Side-chain swaps in a minibinder against a DNA repair methyltransferase

The target was methylated-DNA--[protein]-cysteine S-methyltransferase from Pseudomonadota.

Target sequence: MDQIVVKTPIGKIAVDYQDDFVMEVRQVADQVRALSKKDPFAVEIQKQLTAYFSGDLEEFNLPFLFKQGTDYQLRVWDQIRKISFGSTKTYGEIAKKIKSGPRAVGNACRRNQLLLLVPCHRVVSVAGLGGFMGDDTGKLVQRKQWLLDHEQVVDS

Starting minibinder: QSVRGKEGKEVLRELLEEPGSPVTEEMIPFEELVDNVDDAAYYYLDGASEETVVKDLKMSYELDDEKARNVAILAVRFLEKWFRRQREKQ

The predicted pose of the binder on its target:
């Protein structure tokens, strides 16, 4: 298992990879040092991340594997991967596709191992459920809003 | 007022430590149980029956029937304790 750490507009992103497959993509603390590698796959990962954040890439083309996930989670993540750059779906719309509920979809999103490659930031809530909807007013909400603004998601 | 918040997790841990708790951390790890109770509570607050909650828990979290029914019971206890605690603050 090898790793790079890339500084981006949303903070530092760690990418774990093995045998030319991305295995995990996650945000890490700002104090984690940036880490580059010279092997061709690491160079390609950094190239695509840089291009995405500069607006030059809309669709990642990186081989990946899910290290773990239930059959349900894999179904949720597969549906989310179909959401194009600049578009969104609601938790309810995803849930309907897999005959599930919006909370379970949201919970699967929280378990996403592949930030950006499985674009959970493109899944949005429908107002009005109240109470126990994920109340994300911190860094995760700011990250999601930044990514949607970056992708030029227009008012739906 | 999320199960995932500090207070929600405190309530859930208190329930797990009570005698007669329908669920133990050996049965379902705590952070998975947070997901289960969050989802179940959402359905109950929307007026769903226990049977609807159990079906969702089995499908969405791959719980067996016994675990799903015990989580459904725990979710009701969570809501009762949560709302009692909120009223006592007023």
């Amino acid at each position: 298992m090898d790793q790079i750490v890339v500084k981006t507009p949303i903070g530092k992103i760690a990418v774990d990879y093995q045998d030319d497959f991305v295995m995990e993509v996650r945000q890490v603390a700002d104090q984690v040092r940036a880490l580059s590698k010279k092997d061709p796959f690491a160079v390609e990962i950094q190239k695509q991340l840089t291009a995405y954040f500069s607006g030059d890439l809309e669709e990642f083309n990186l081989p990946f594997l899910f290290k773990q996930g239930t059959d349900y989670q894999l179904r949720v993540w597969d549906q989310i991967r179909k959401i194009s750059f600049g578009s969104t779906k609601t938790y309810g719309e995803i849930a309907k596709k897999i005959k599930s509920g919006p909370r379970a979809v949201g919970n699967a999103c929280r378990r996403n191992q592949l930030l950006l490659l499985v674009p959970c930031h493109r899944v949005v809530s429908v107002a009005g459920l109240g109470g126990f909807m994920g109340d994300d007013t911190g860094k995760l909400v700011q990250r999601k809003q930044w990514l949607l603004d970056h992708e030029q998601v227009v008012d739906s | 007022q999320s199960v995932r918040g500090k207070e929600g997790k405190e309530v859930l841990r208190e329930l797990l430590e009570e005698p007669g708790s329908p669920v133990t951390e050996e049965m379902i790890p705590f952070e998975e149980l947070v997901d289960n109770v969050d989802d179940a509570a959402y359905y109950y607050l929307d007026g769903a029956s226990e049977e609807t909650v159990v079906k969702d828990l089995k499908m969405s979290y791959e719980l067996d029937d016994e675990k799903a029914r015990n989580v459904a019971i725990l979710a009701v206890r969570f809501l009762e304790k949560w709302f009692r605690r909120q009223r006592e603050k007023q």

Every structure and outcome here was computed rather than measured, with effects judged by comparing predicted interfaces.

The first design carried Y42M and L45V in the binder's second helix and E62N in a loop. It was a poorer predicted binder than the start. Neither could be placed reliably on the target, so no contacts explained the difference.

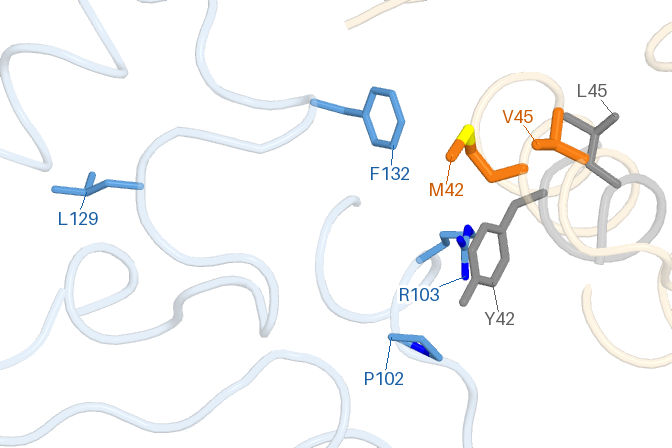
Y42M and L45V, with old side chains gray, new ones orange, and target residues Pro102, Arg103, Leu129 and Phe132 blue. Only one of the repeated predictions is pictured each time, with dashes for its possible hydrogen bonds; some don't hold up in repeat predictions, and the text doesn't count them.

Again from the start, Y42Q with E62H gave a poorer predicted binder. The docking remained too uncertain to suggest why, and the start stayed on as the parent sequence.

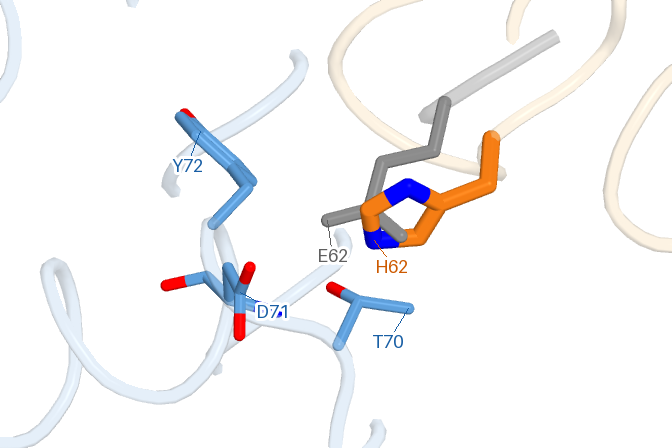
E62H with target Thr70, Asp71 and Tyr72.

Next came D38E and Y43I, both in the second helix. This was a far better predicted binder and became the parent sequence. It had a well-defined pose, in which binder Glu38 formed a salt bridge with target Arg103 and hydrogen bonds to the target backbone at Phe132 and Met133. Binder Ile43 rested against target Ser100. The longer acid may have supplied reach, and the smaller isoleucine room, but neither swap was tested alone.

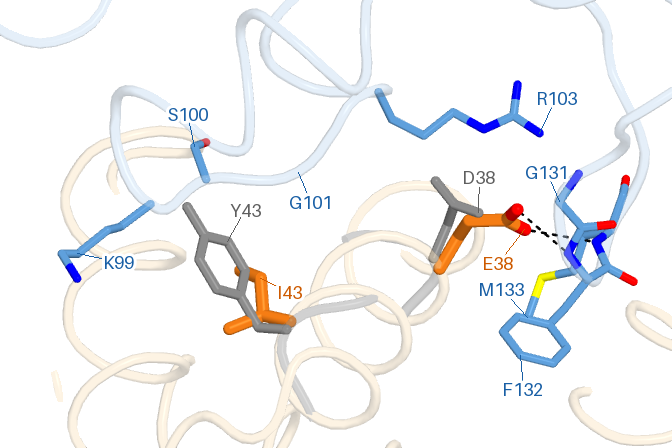
D38E and Y43I with target Ser100, Arg103, Phe132 and Met133, the old binder overlaid on the new pose.

L12M, Y42W and M59D, one swap per helix, made a far poorer predicted binder with no dependable pose. In the parent sequence, Leu12 had touched target Met133, Tyr42 had hydrogen-bonded to the backbone of target Gly92, and Met59 had lain against target Arg75. Tryptophan is bulkier than tyrosine and lacks its hydroxyl, though any of the three could have been responsible.

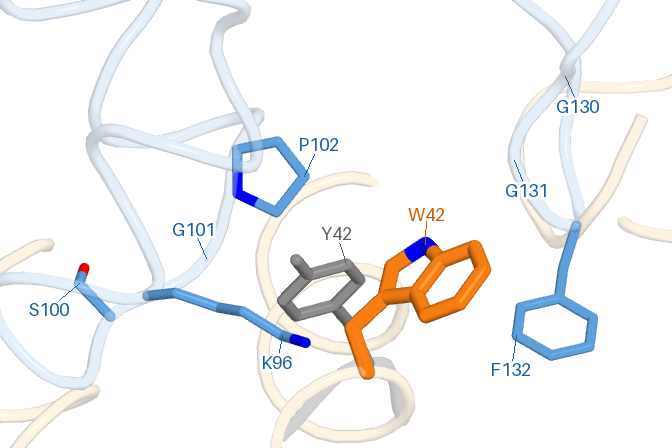
Y42W overlaid on the earlier pose, with target Lys96, Pro102 and Phe132.

With K9Q in the first helix and D35N in the second, predicted binding was far poorer. Binder Lys9 had met target Met133, and binder Asp35 had met target Arg103, but now the placement was uncertain. Removing a negative charge beside that arginine was one plausible cause.

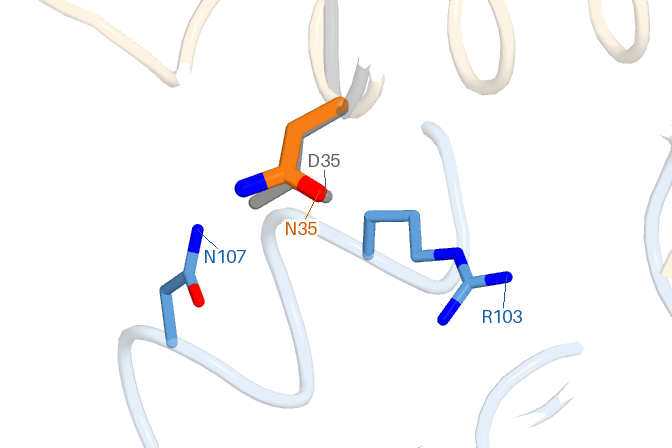
D35N overlaid on the earlier pose, with target Arg103 and Asn107.

Pairing E38D with S60M in the third helix produced a far poorer predicted binder, which could not be docked convincingly. The shorter acid may have fallen short of the target backbone, while methionine may have crowded target Tyr72, where the binder's small Ser60 had fitted.

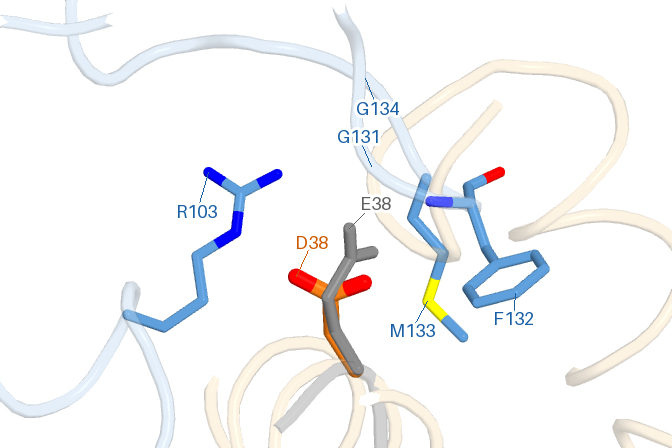
E38D overlaid on the earlier pose, with target Arg103, Phe132 and Met133.

E38D appeared again alongside I43M and D56N, and the design was a poorer predicted binder. Binder Asp38 still touched target Arg103 but lost the salt bridge and backbone hydrogen bonds, supporting the idea that reach mattered. Binder Met43 and Asn56 both kept contact with target Ser100. Elsewhere, packing against target Met133 disappeared, and binder Arg4 approached the target's similarly charged Arg103.

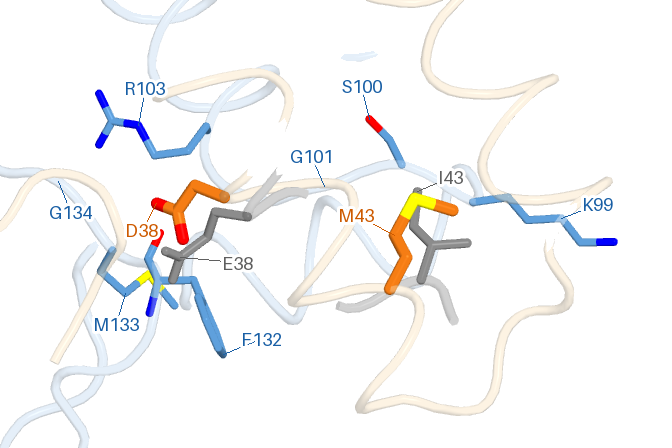
E38D and I43M with target Ser100, Arg103, Phe132 and Met133.

D35P, E38R and Y42R all fell in the second helix. The result was a far poorer predicted binder without a settled pose. Binder Asp35 and Glu38 had both engaged target Arg103, so removing these acids and adding arginines probably brought repulsion. Proline could also have distorted the helix.

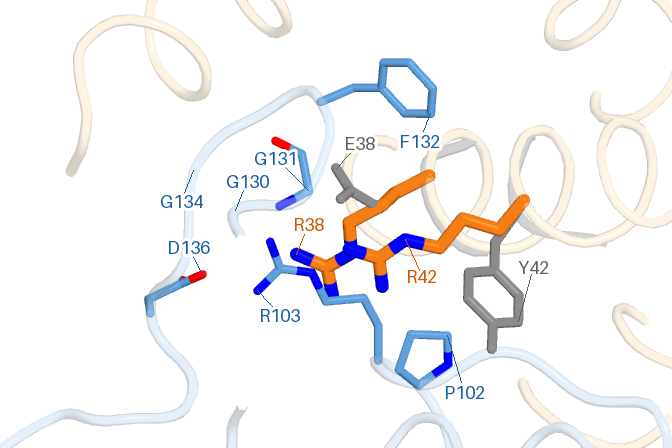
E38R and Y42R overlaid on the earlier pose, with target Pro102, Arg103 and Phe132.

K9N with D56I left predicted binding about the same, and neither swap was kept. Binder Asn9 only grazed target Met133, where lysine had packed. Binder Ile56 stayed against target Ser100 without the aspartate's hydrogen bond, suggesting that this bond was dispensable.

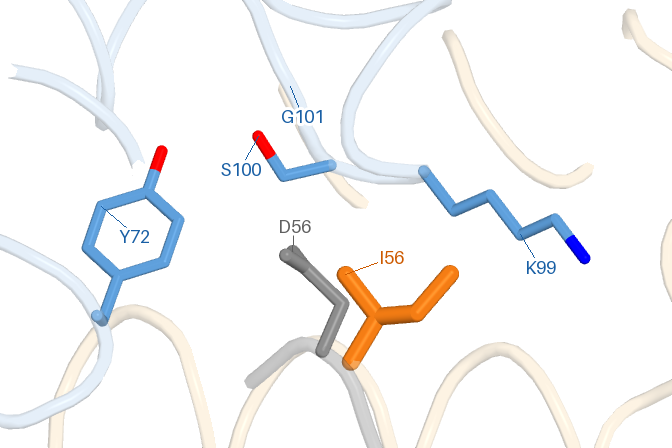
D56I with target Tyr72, Lys99 and Ser100.

Then came D56N, M59E and S60A, all in the third helix. Together they made a far better predicted binder, which became the parent sequence. Where binder Met59 had merely leaned on target Arg75, Glu59 formed a salt bridge. Binder Asn56 kept the hydrogen bond to target Ser100, and Ala60 kept the contact with target Tyr72. Binder Tyr42 also reached target Lys96, although packing against target Met133 was lost and binder Arg4 neared target Arg103. The new charge pair was an appealing explanation, but alanine's preference for helices could have contributed too.

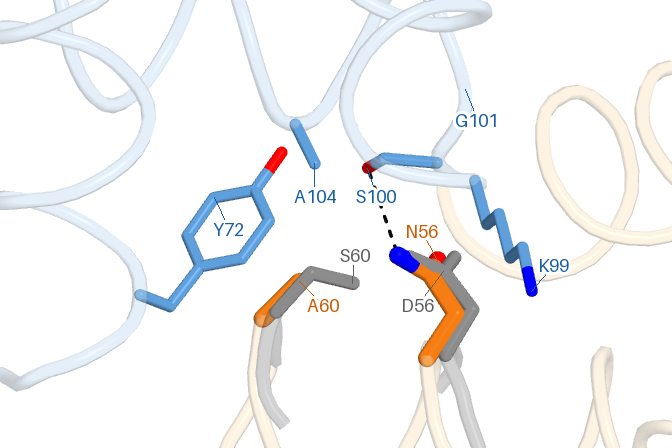
D56N and S60A with target Tyr72, Ser100 and Ala104.

Two loop swaps, R4S and E62G, gave a comparable predicted binder and were not carried forward. Binder Ser4 removed the positive charge near target Arg103, and Gly62 gave up a faint contact with target Thr70. Neither interaction seemed to count for much.

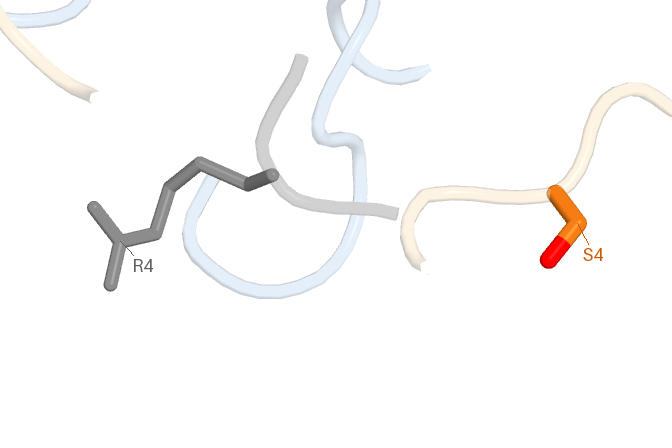
R4S, the old binder overlaid on the new pose, with no target residue near enough to draw.

The design with D35K and A60F was a far poorer predicted binder, and its position on the target became unclear. Lysine put a positive charge where binder Asp35 had met target Arg103, and phenylalanine put a ring where binder Ala60 had met target Tyr72. Repulsion, crowding or both could have followed.

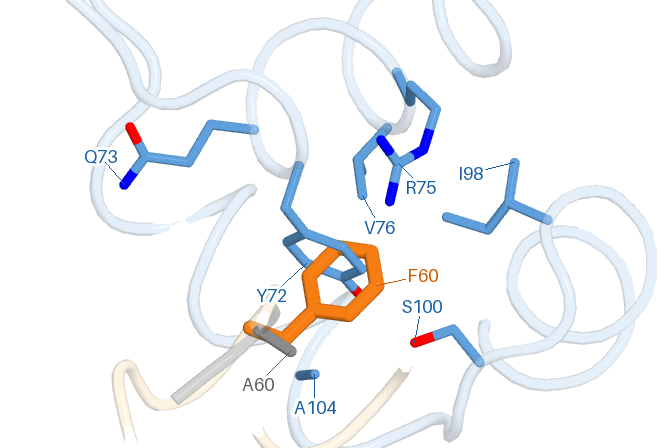
A60F overlaid on the earlier pose, with target Tyr72, Arg75 and Ser100.

After I43A and E62N, predicted binding was far poorer. Binder Ala43 only brushed target Lys99 and Ser100, and binder Asn62 made no lasting contact. Binder Asn56 moved from target Ser100 to Arg75, and binder Asp46 lost its salt bridge with target Lys96. Since position 62 had tolerated glycine, losing the isoleucine's bulk was the likelier cause.

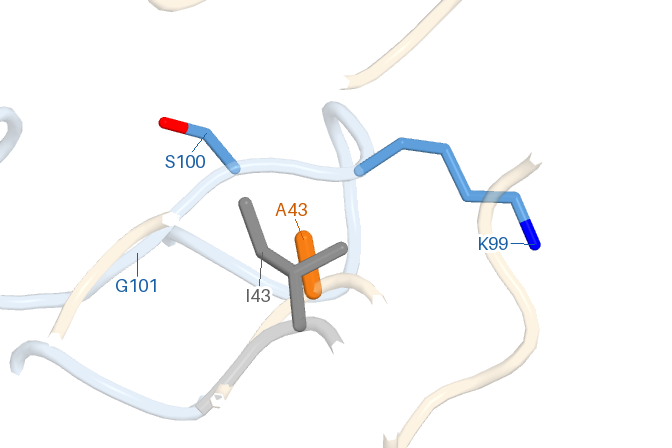
I43A with target Lys99, Ser100 and Gly101.

R4W, Y42F and Y61V made little difference to predicted binding, so the parent sequence stood. Binder Trp4 and Val61 lost steady contact with the target, including Tyr61's hydrogen bond to the target backbone at Ala104. Binder Phe42 could not hydrogen-bond to target Gly92, but it lay against Gly92, Ala95, Lys96 and Pro102. The ring apparently mattered more than its hydroxyl.

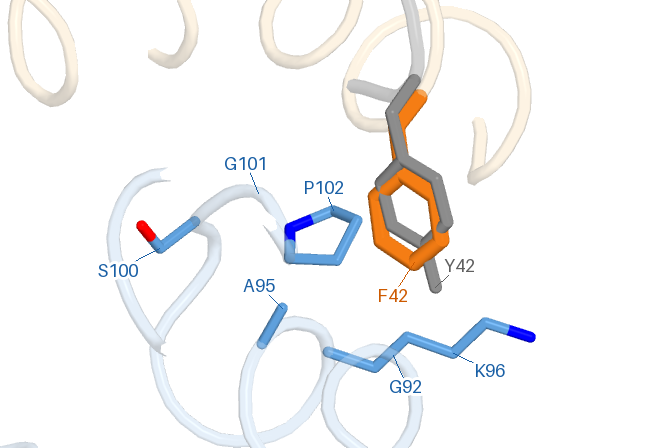
Y42F with target Gly92, Ala95, Lys96 and Pro102.

R4K with E38L yielded a roughly equal predicted binder, and these swaps were not kept. Binder Lys4 touched target Phe132 instead of Arg103. Binder Leu38 gave up the salt bridge but nestled against target Arg103 and Met133, and binder Ala41 and Tyr42 also reached that methionine. Nonpolar packing may have offset the lost charge pair.

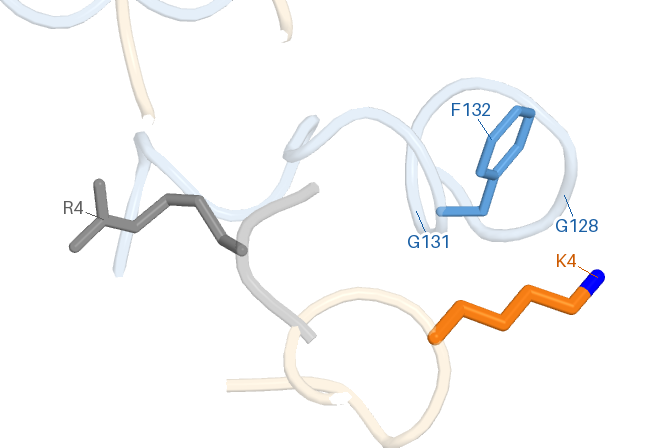
R4K with target Gly128, Gly131 and Phe132, the old binder overlaid on the new pose.

Y42E in the second helix and A60W in the third made a far poorer predicted binder, with no reliable placement on the target. In the parent sequence, Tyr42 had hydrogen-bonded to the backbone of target Gly92 and rested against target Lys96 and Pro102, while binder Ala60 had sat against target Tyr72. Glutamate removed the ring that seemed useful at 42, and tryptophan may have been too large at 60, as methionine and phenylalanine may have been earlier. Either swap could have accounted for the loss.

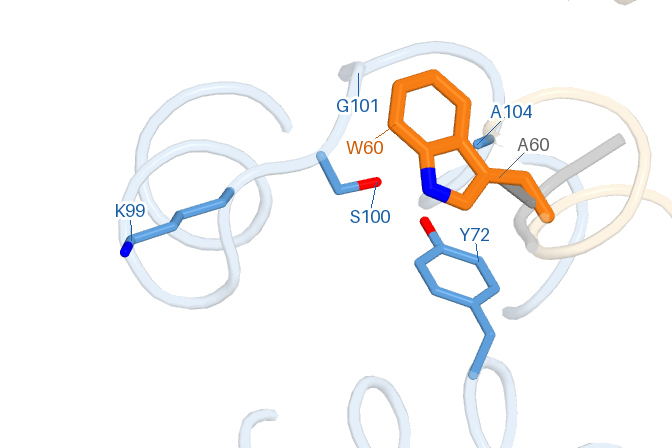
A60W with target Tyr72, Lys99, Ser100 and Ala104.

Combining N56A and E59I gave a poorer predicted binder. Binder Ala56 let go of target Ser100, and binder Ile59 traded the salt bridge with target Arg75 for contact with target Tyr72. Binder Tyr42 also lost its hold on target Gly92 and Lys96. The effects of the two swaps could not be separated.

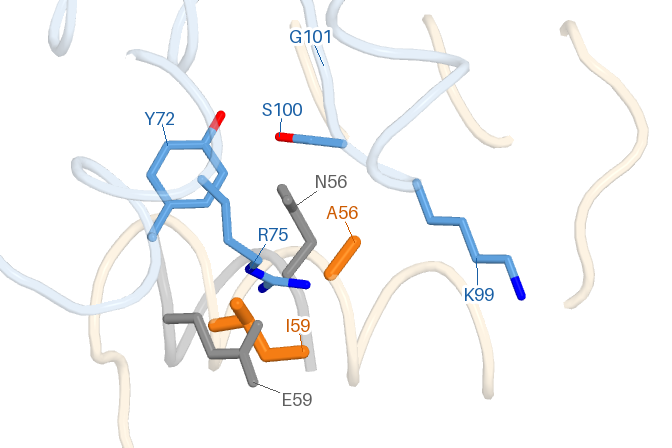
N56A and E59I with target Tyr72, Arg75, Lys99 and Ser100.

The best design overall was therefore the one carrying D38E, Y43I, D56N, M59E and S60A, a far better predicted binder than the start, with a confidently modelled interface.

Final sequence: QSVRGKEGKEVLRELLEEPGSPVTEEMIPFEELVDNVEDAAYIYLDGASEETVVKNLKEAYELDDEKARNVAILAVRFLEKWFRRQREKQ

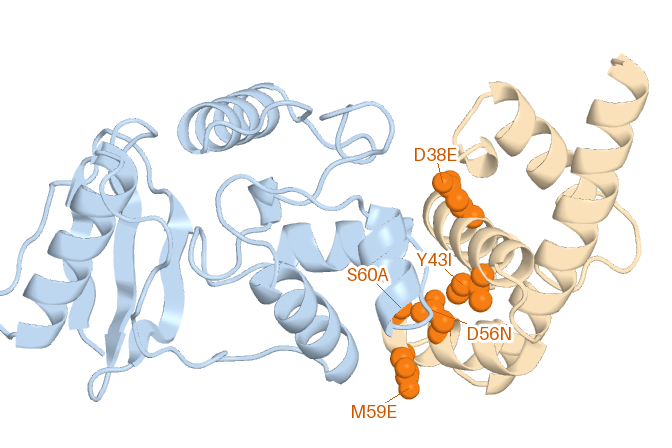
The whole final complex, with the target pale blue, the binder pale orange and side chains that differ from the start as orange spheres.

So what did this target want? The predictions favored acids on the binder's second and third helices facing the target's positive charges: Asp35 and Glu38 at Arg103, Asp46 at Lys96, and Glu59 at Arg75. Binder Asp39, never varied, hydrogen-bonded to the target backbone at Arg103 and Ala104. Position 38 also accepted leucine, whereas aspartate and arginine appeared only in poorer predicted binders.

Between those charges, the predictions favored tyrosine or phenylalanine at binder position 42, isoleucine at 43, a side chain at 56 long enough to reach target Ser100, and a small residue at 60 against target Tyr72. Loop positions 4 and 62 seemed forgiving. Because swaps always came in groups, the cautions were inferences: avoid replacing binder Asp35, shrinking Ile43, adding bulk at 60, or placing positive charges on the second helix opposite target Arg103.